Designing a minibinder against the toxin RelE

The target is the addiction module toxin RelE from Flavobacteriales.

Target sequence: MKTLRVSTKNPQQLWEDIIDKIQANNIRTWEYDGKKDAIAHTGRQYKNQFHFEYETDDYKGAILFILHSYGTDFAESKAIHFLEEMLTSHFGDRIELIN

Starting binder: QNFSKKEIKYLSAFEKFLFSFYDKRIEEAKKKGDEKKIKKLKKERERHYREEIKYGPKYFFLV

Every structure and outcome here is a computed prediction, judged at the interface rather than measured.

Is predicted binding lost with H48Q, L62N and V63Q in the binder? Yes, it declines sharply. Before, His48 on the binder's second helix rests against the target's Phe74, while Leu62 and Val63 in its tail hold the target's Arg28 through packing and a backbone hydrogen bond. The variant cannot be placed reliably, perhaps because small amides offer less nonpolar surface. The starting design remains the parent, the best so far, on which the next step builds.

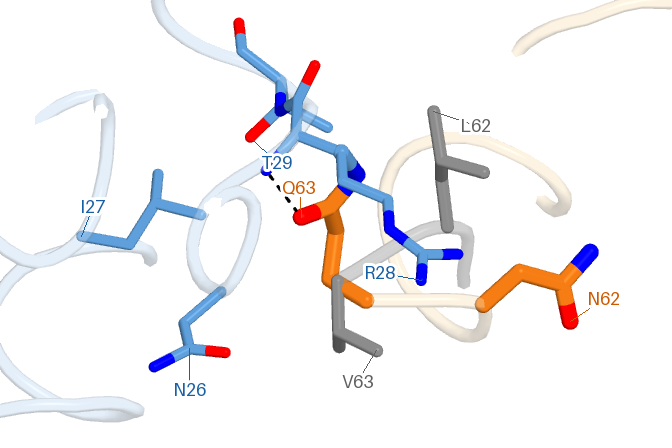
V63Q and L62N near the target's Ile27, Arg28 and Thr29, with old side chains gray, new ones orange and target residues blue. Throughout, dashed lines are the polar contacts of just the one model drawn; the text goes by what most predictions agree on, which may be fewer bonds.

If you tried K6E, F17E and H48I, what would you expect for binding? A predicted improvement. On the first helix, Phe17 touched the target's Phe74 and Lys78; Glu17 gives up the former but forms a salt bridge with the lysine. Ile48 keeps Phe74 and also reaches the target's Thr72. Position 6 stays off the interface. The binder's Tyr55 gains contact with the target's Gln45, while its Glu52 loses a hydrogen bond to Tyr46. Charge pairing and broader packing plausibly share the credit, and this becomes the parent.

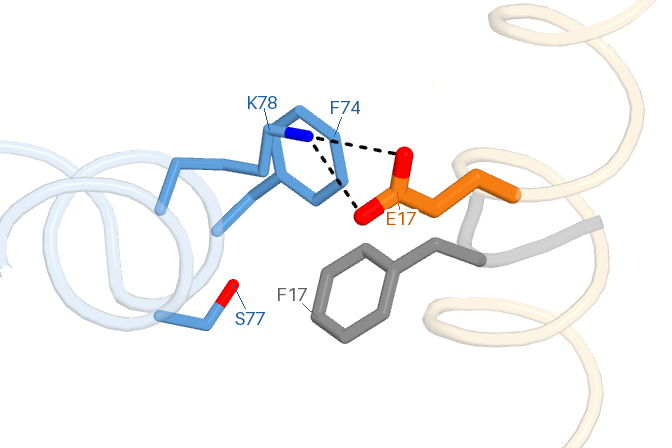
F17E beside the target's Phe74, Ser77 and Lys78.

Would F21L with E51I count as affinity-maturing in the model? No, predicted affinity erodes badly. The parent's Phe21, on the first helix, lies against the target's Asp73 and Phe74, while its Glu51, on the second, only grazes Gln45. No dependable complex emerges. Losing the broad ring is a reasonable suspect, though the replacements are not separated.

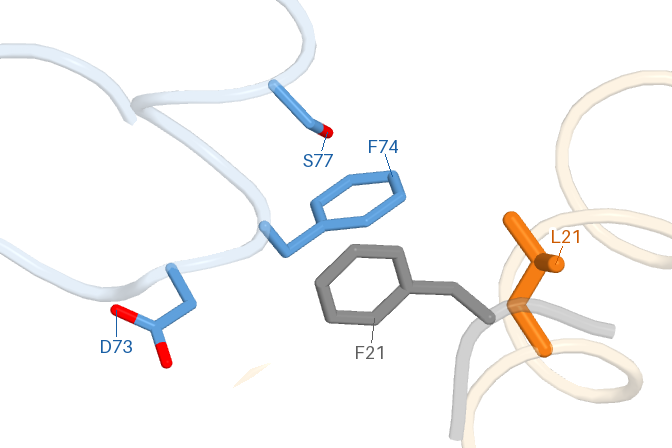
F21L, overlaid on the parent's pose, with the target's Asp73, Phe74 and Ser77.

In which direction do E17A and I48L shift predicted affinity? Steeply downward. Alanine cannot keep the salt bridge to the target's Lys78, and leucine branches farther from the backbone than isoleucine, so it may fit Thr72 and Phe74 differently. With the variant's placement uncertain, either could be responsible.

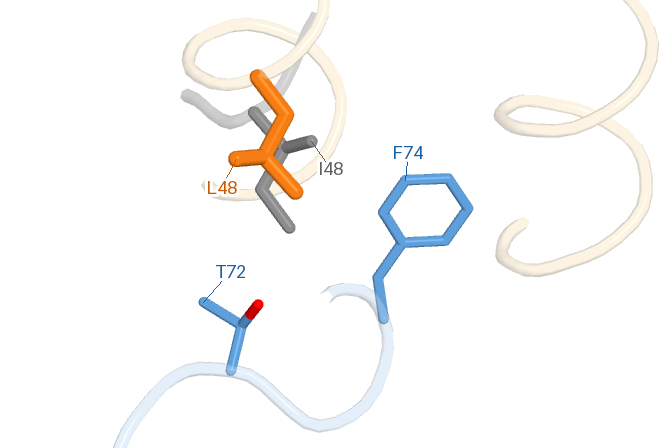
I48L near the target's Thr72 and Phe74.

Which way does computed affinity move with F21W and Y22F? Far downward. Both original rings sit on the binder's first helix and touch the target's Phe74. Tryptophan adds bulk and phenylalanine drops a hydroxyl, and the model finds no convincing arrangement. Staying aromatic is apparently not enough here.

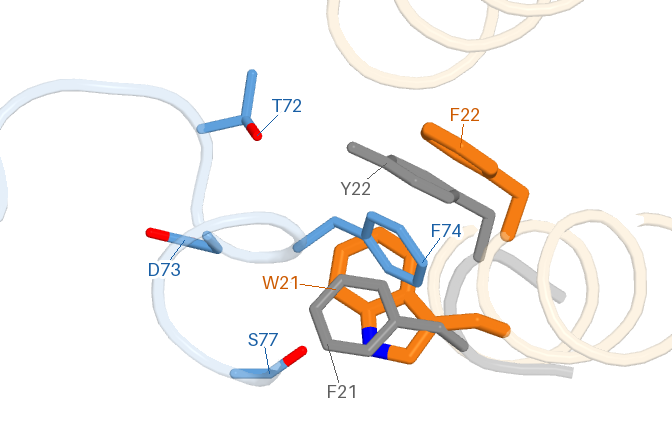
F21W and Y22F, overlaid on the parent's pose, with the target's Thr72, Asp73, Phe74 and Ser77.

Is predicted binding lost with I48V and Y59F? Yes, it declines. The shorter Val48 still meets the target's Phe74 but no longer reaches Thr72. Late in the second helix, Phe59 keeps the target's Gly43 but loses the Thr42 contact that tyrosine made. The binder's Glu17 picks up Phe74, which seemingly fails to compensate.

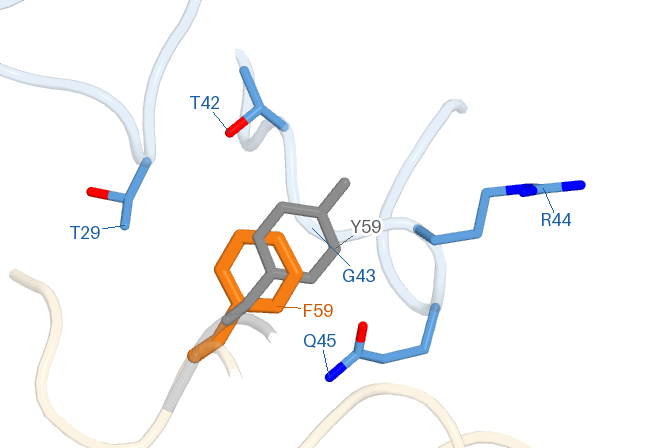
Y59F near the target's Thr42, Gly43, Arg44 and Gln45.

What would you anticipate for binding from K42E, E51L and Y59L? A predicted decline. The binder's position 42 has no lasting contact either way, and Leu51 settles against the target's Gln45, which glutamate only grazed. But Leu59 merely skims His41, Gly43 and Gln45, where tyrosine leaned on Thr42 and Gly43, and the binder's Tyr55 loses Gln45. The losses may outweigh the gain.

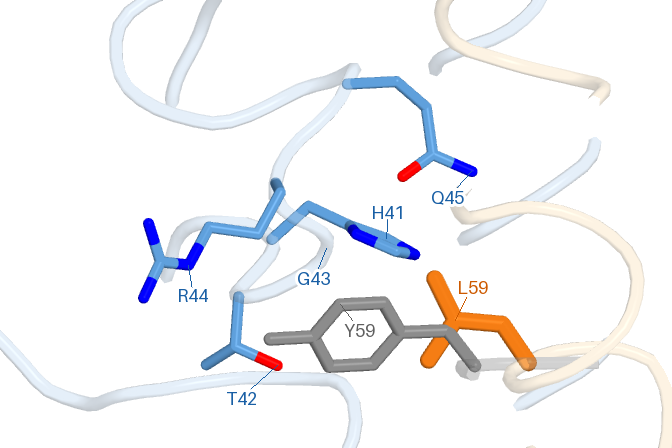
Y59L near the target's His41, Thr42, Gly43 and Gln45.

Would Y22N with E52L be expected to mature affinity? No, the prediction is much poorer. Asparagine removes a ring from beside the target's Phe74, and leucine cannot make the hydrogen bond that Glu52, on the second helix, forms with the target's Gln45. Either loss could explain why the binder has no well-defined position.

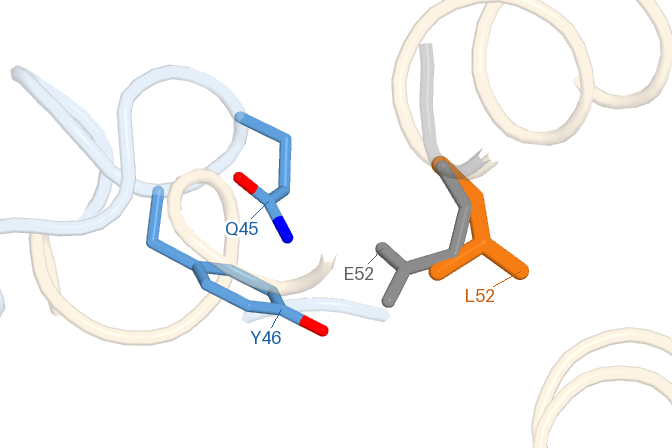
E52L, overlaid on the parent's pose, with the target's Gln45 and Tyr46.

Can you predict how E44D, I48L and E51A shift affinity? It likely drops a long way. In the parent, these second-helix positions meet the target's Thr72, Thr72 and Phe74, and, faintly, Gln45, respectively. The variant sits differently, and none of them keeps a stable contact. Shortened side chains may contribute, and Leu48 again accompanies a large decline, though never alone.

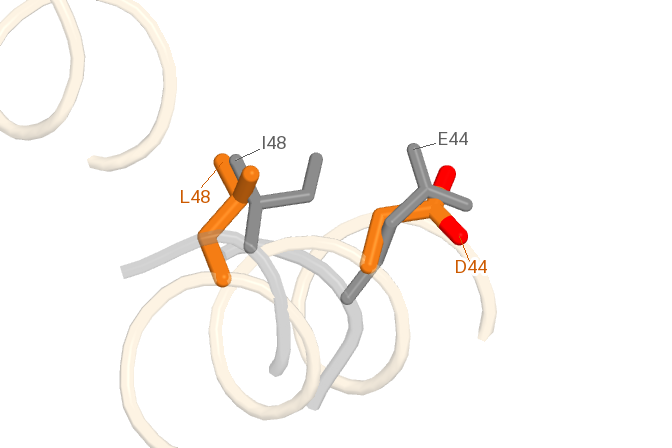
I48L and E44D, with the old binder overlaid on the new pose and no target residue near enough to draw.

Where does modelled affinity go with K40F and E51L? Upward. Position 40, on the second helix, makes no lasting contact before or after. Leu51 again turns a glancing touch into packing against the target's Gln45, plausibly along the nonpolar stem of that side chain. The binder's Val63 also gains the target's Glu85 and Ser89. Leucine appeared here in an earlier decline, so its companions seem to matter. Both replacements pass into the new parent.

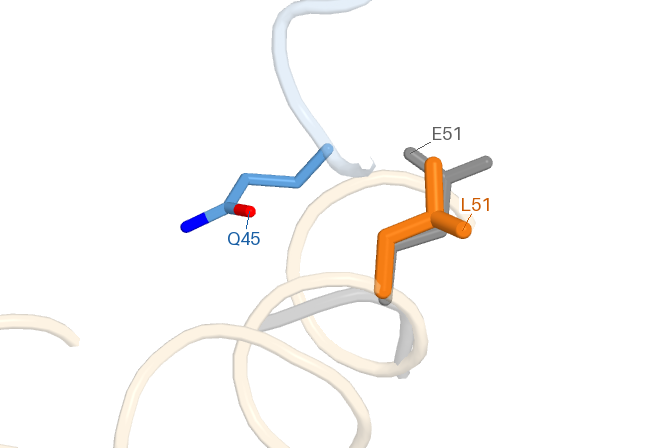
E51L beside the target's Gln45.

Does the model show binding lost with R47Y, L51V and Y55L? Yes, it falls heavily. Along the second helix, Arg47 brushes the target's Thr72, Leu51 rests on Gln45 and Tyr55 lies against Arg44. Valine has less reach, and leucine lacks a flat face to lay against arginine. These are only inferences, since the variant's docking is unresolved.

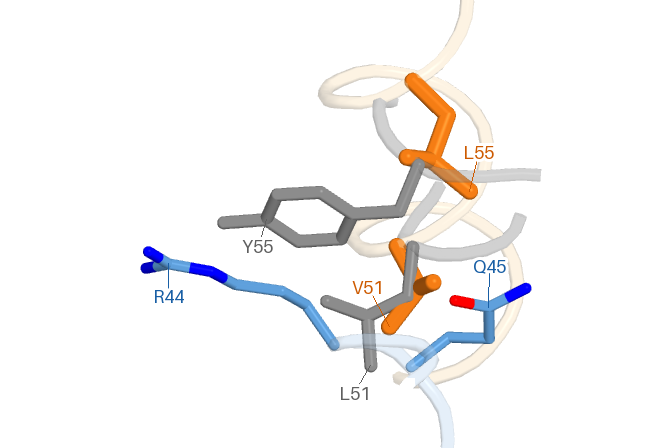
Y55L and L51V, overlaid on the parent's pose, with the target's Arg44 and Gln45.

If you tried E52M, Y55F and V63A, how would binding fare? A large predicted decline. Methionine is a poor substitute for Glu52 in hydrogen bonding to the target's Gln45, and Phe55 removes a hydroxyl from the ring beside Arg44. Val63 makes backbone hydrogen bonds with the target's Thr29 and His90, which alanine could keep, but alanine offers less surface to Glu85 and Ser89. No trustworthy complex shows which change matters.

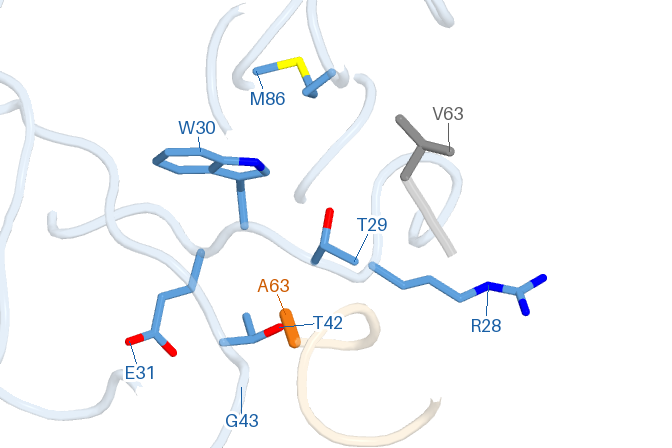
V63A, overlaid on the parent's pose, near the target's Arg28, Thr29 and Met86.

Would F19N, K37L and Y59N be considered affinity-maturing? Yes, predicted affinity improves. Positions 19 and 37, on the first and second helices, stay clear of the target. Tyr59 touched the target's Gly43 and hydrogen-bonded to the Thr42 backbone, whereas Asn59 only brushes His41, Gly43 and Gln45. The binder's Val63 also loses Glu85. The contacts do not explain this gain, but all three replacements carry forward into the new parent.

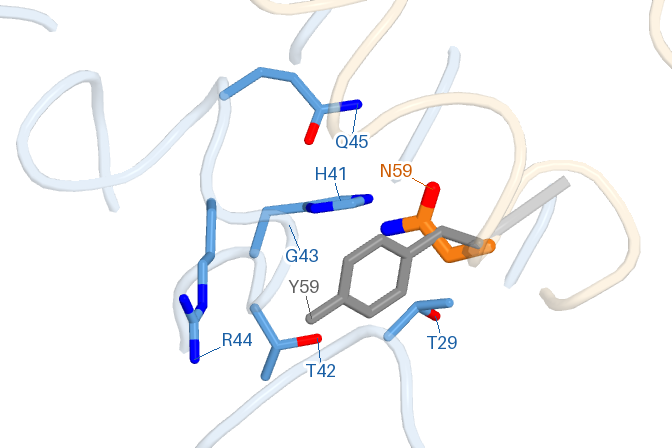
Y59N near the target's His41, Thr42, Gly43 and Gln45.

In which direction do F40K and N59D shift computed affinity? Neither; it is essentially unchanged. The restored Lys40 stays off the interface, Asp59 skims the target's Gly43 and Gln45 much as asparagine did, and the binder's Leu62 loses Arg28. Unless opposing effects cancel, this suggests that Phe40 contributes little. The parent stays, with Phe40 and Asn59.

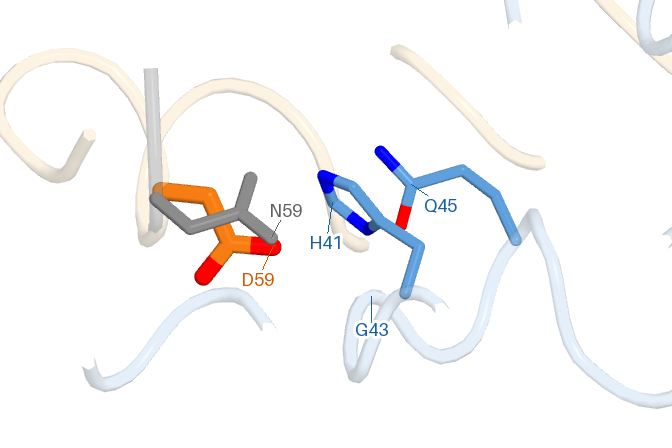
N59D near the target's His41, Gly43 and Gln45.

Which way does predicted affinity move with Y22H, E52T and L62D? Sharply downward. Histidine offers the target's Phe74 a smaller, more polar ring, and threonine may be too short to bond with Gln45. Aspartate might seem a natural partner for the target's Arg28, against which Leu62 rests, but the model settles on no complex in which to see such a pair.

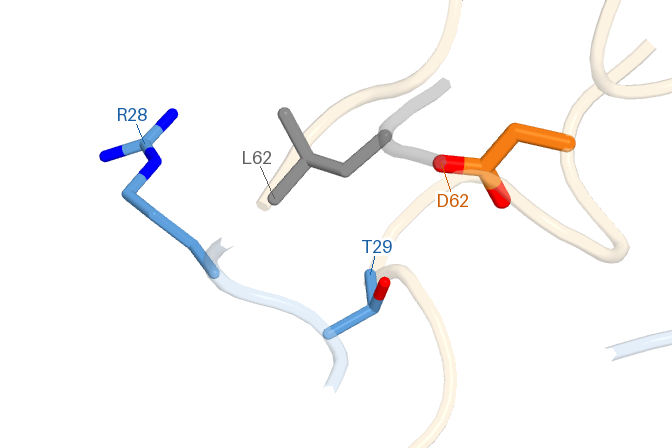
L62D, overlaid on the parent's pose, with the target's Arg28 and Thr29.

Is modelled binding lost with E17F, I48Q and V63Q? Yes, it declines greatly. Restoring Phe17 forfeits the salt bridge to the target's Lys78, while glutamines replace branched nonpolar side chains at Thr72 and Phe74 and at Ser89. The variant's position is uncertain. The starting design tolerated Phe17, so suspicion leans toward the glutamines, which were also paired in the first step.

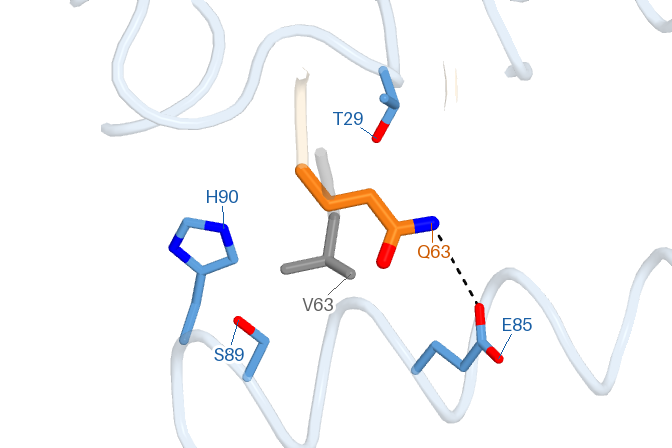
V63Q near the target's Thr29, Glu85, Ser89 and His90.

What would you expect of binding with F14Y, E52D and L62R? A steep predicted decline. Tyr14 adds a hydroxyl to a first-helix ring touching the target's Phe74, Asp52 shortens the reach toward Gln45, and Arg62 puts a positive charge where leucine met the target's Arg28. Each is a plausible cost, but no credible arrangement separates them.

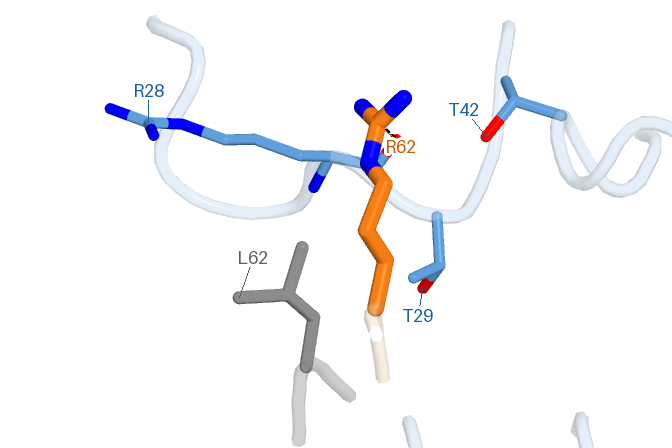
L62R near the target's Arg28, Thr29 and Thr42.

Would E17D, E44F and L51Y mature affinity in the model? No, predicted affinity erodes severely. Aspartate keeps the charge but may fall short of the target's Lys78. Bulky rings replace Glu44, beside the target's Thr72, and Leu51, which in this parent only grazes Gln45. Crowding is possible, though the variant cannot be docked with any assurance.

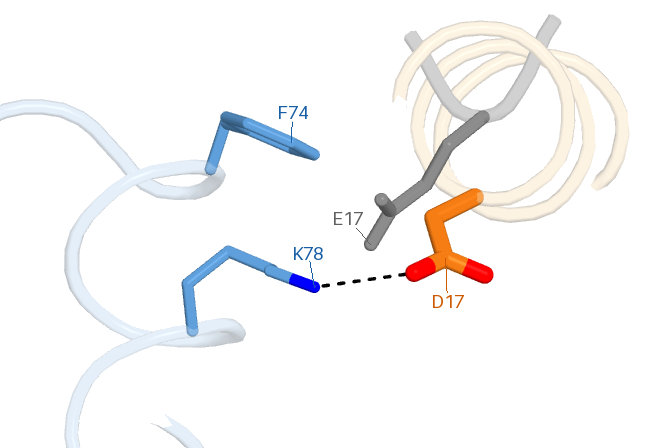
E17D near the target's Phe74 and Lys78.

The best design is therefore the parent formed by F19N, K37L and Y59N, which also inherits K6E, F17E, H48I, K40F and E51L. It is predicted to bind far better than the start, with a confidently modelled interface.

Final binder: QNFSKEEIKYLSAFEKELNSFYDKRIEEAKKKGDEKLIKFLKKERERIYRLEIKYGPKNFFLV

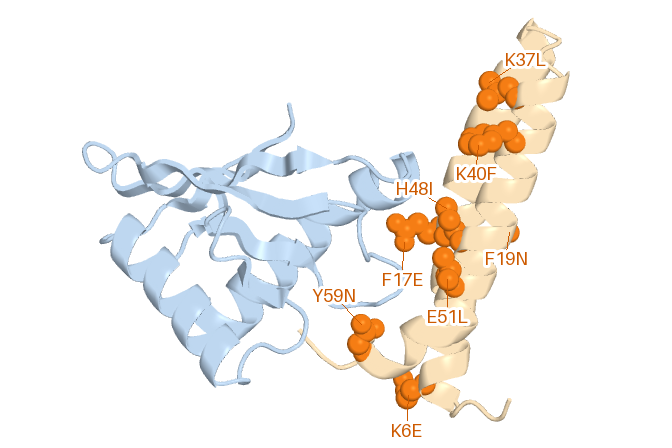
The whole final complex, with the target pale blue, the binder pale orange and side chains that differ from the start as orange spheres.

So what does this target want? Replacements always come in groups, so each preference is an inference. The predictions favor a largely nonpolar cradle for the target's Phe74, made from the binder's Phe14, Leu18, Phe21, Tyr22 and Ile48. Isoleucine at 48 also reaches the target's Thr72, as does the binder's Glu44. Beside this patch, they favor full-length glutamates: Glu17 for a salt bridge with the target's Lys78, and Glu52 for a hydrogen bond with its Gln45.

Farther along, they favor Tyr55 against the target's Arg44 and Gln45, and a nonpolar tail, with Leu62 on the target's Arg28 and Val63 by its Ser89 and His90. Leucine at 51 and a small polar residue at 59 suit the best design but touch the target only lightly.

The predictions argue against resizing the rings around Phe74, putting leucine, valine or glutamine at 48, shortening the interface glutamates, or making the tail polar or charged. Even conservative replacements at these positions appear in variants with much weaker predicted binding.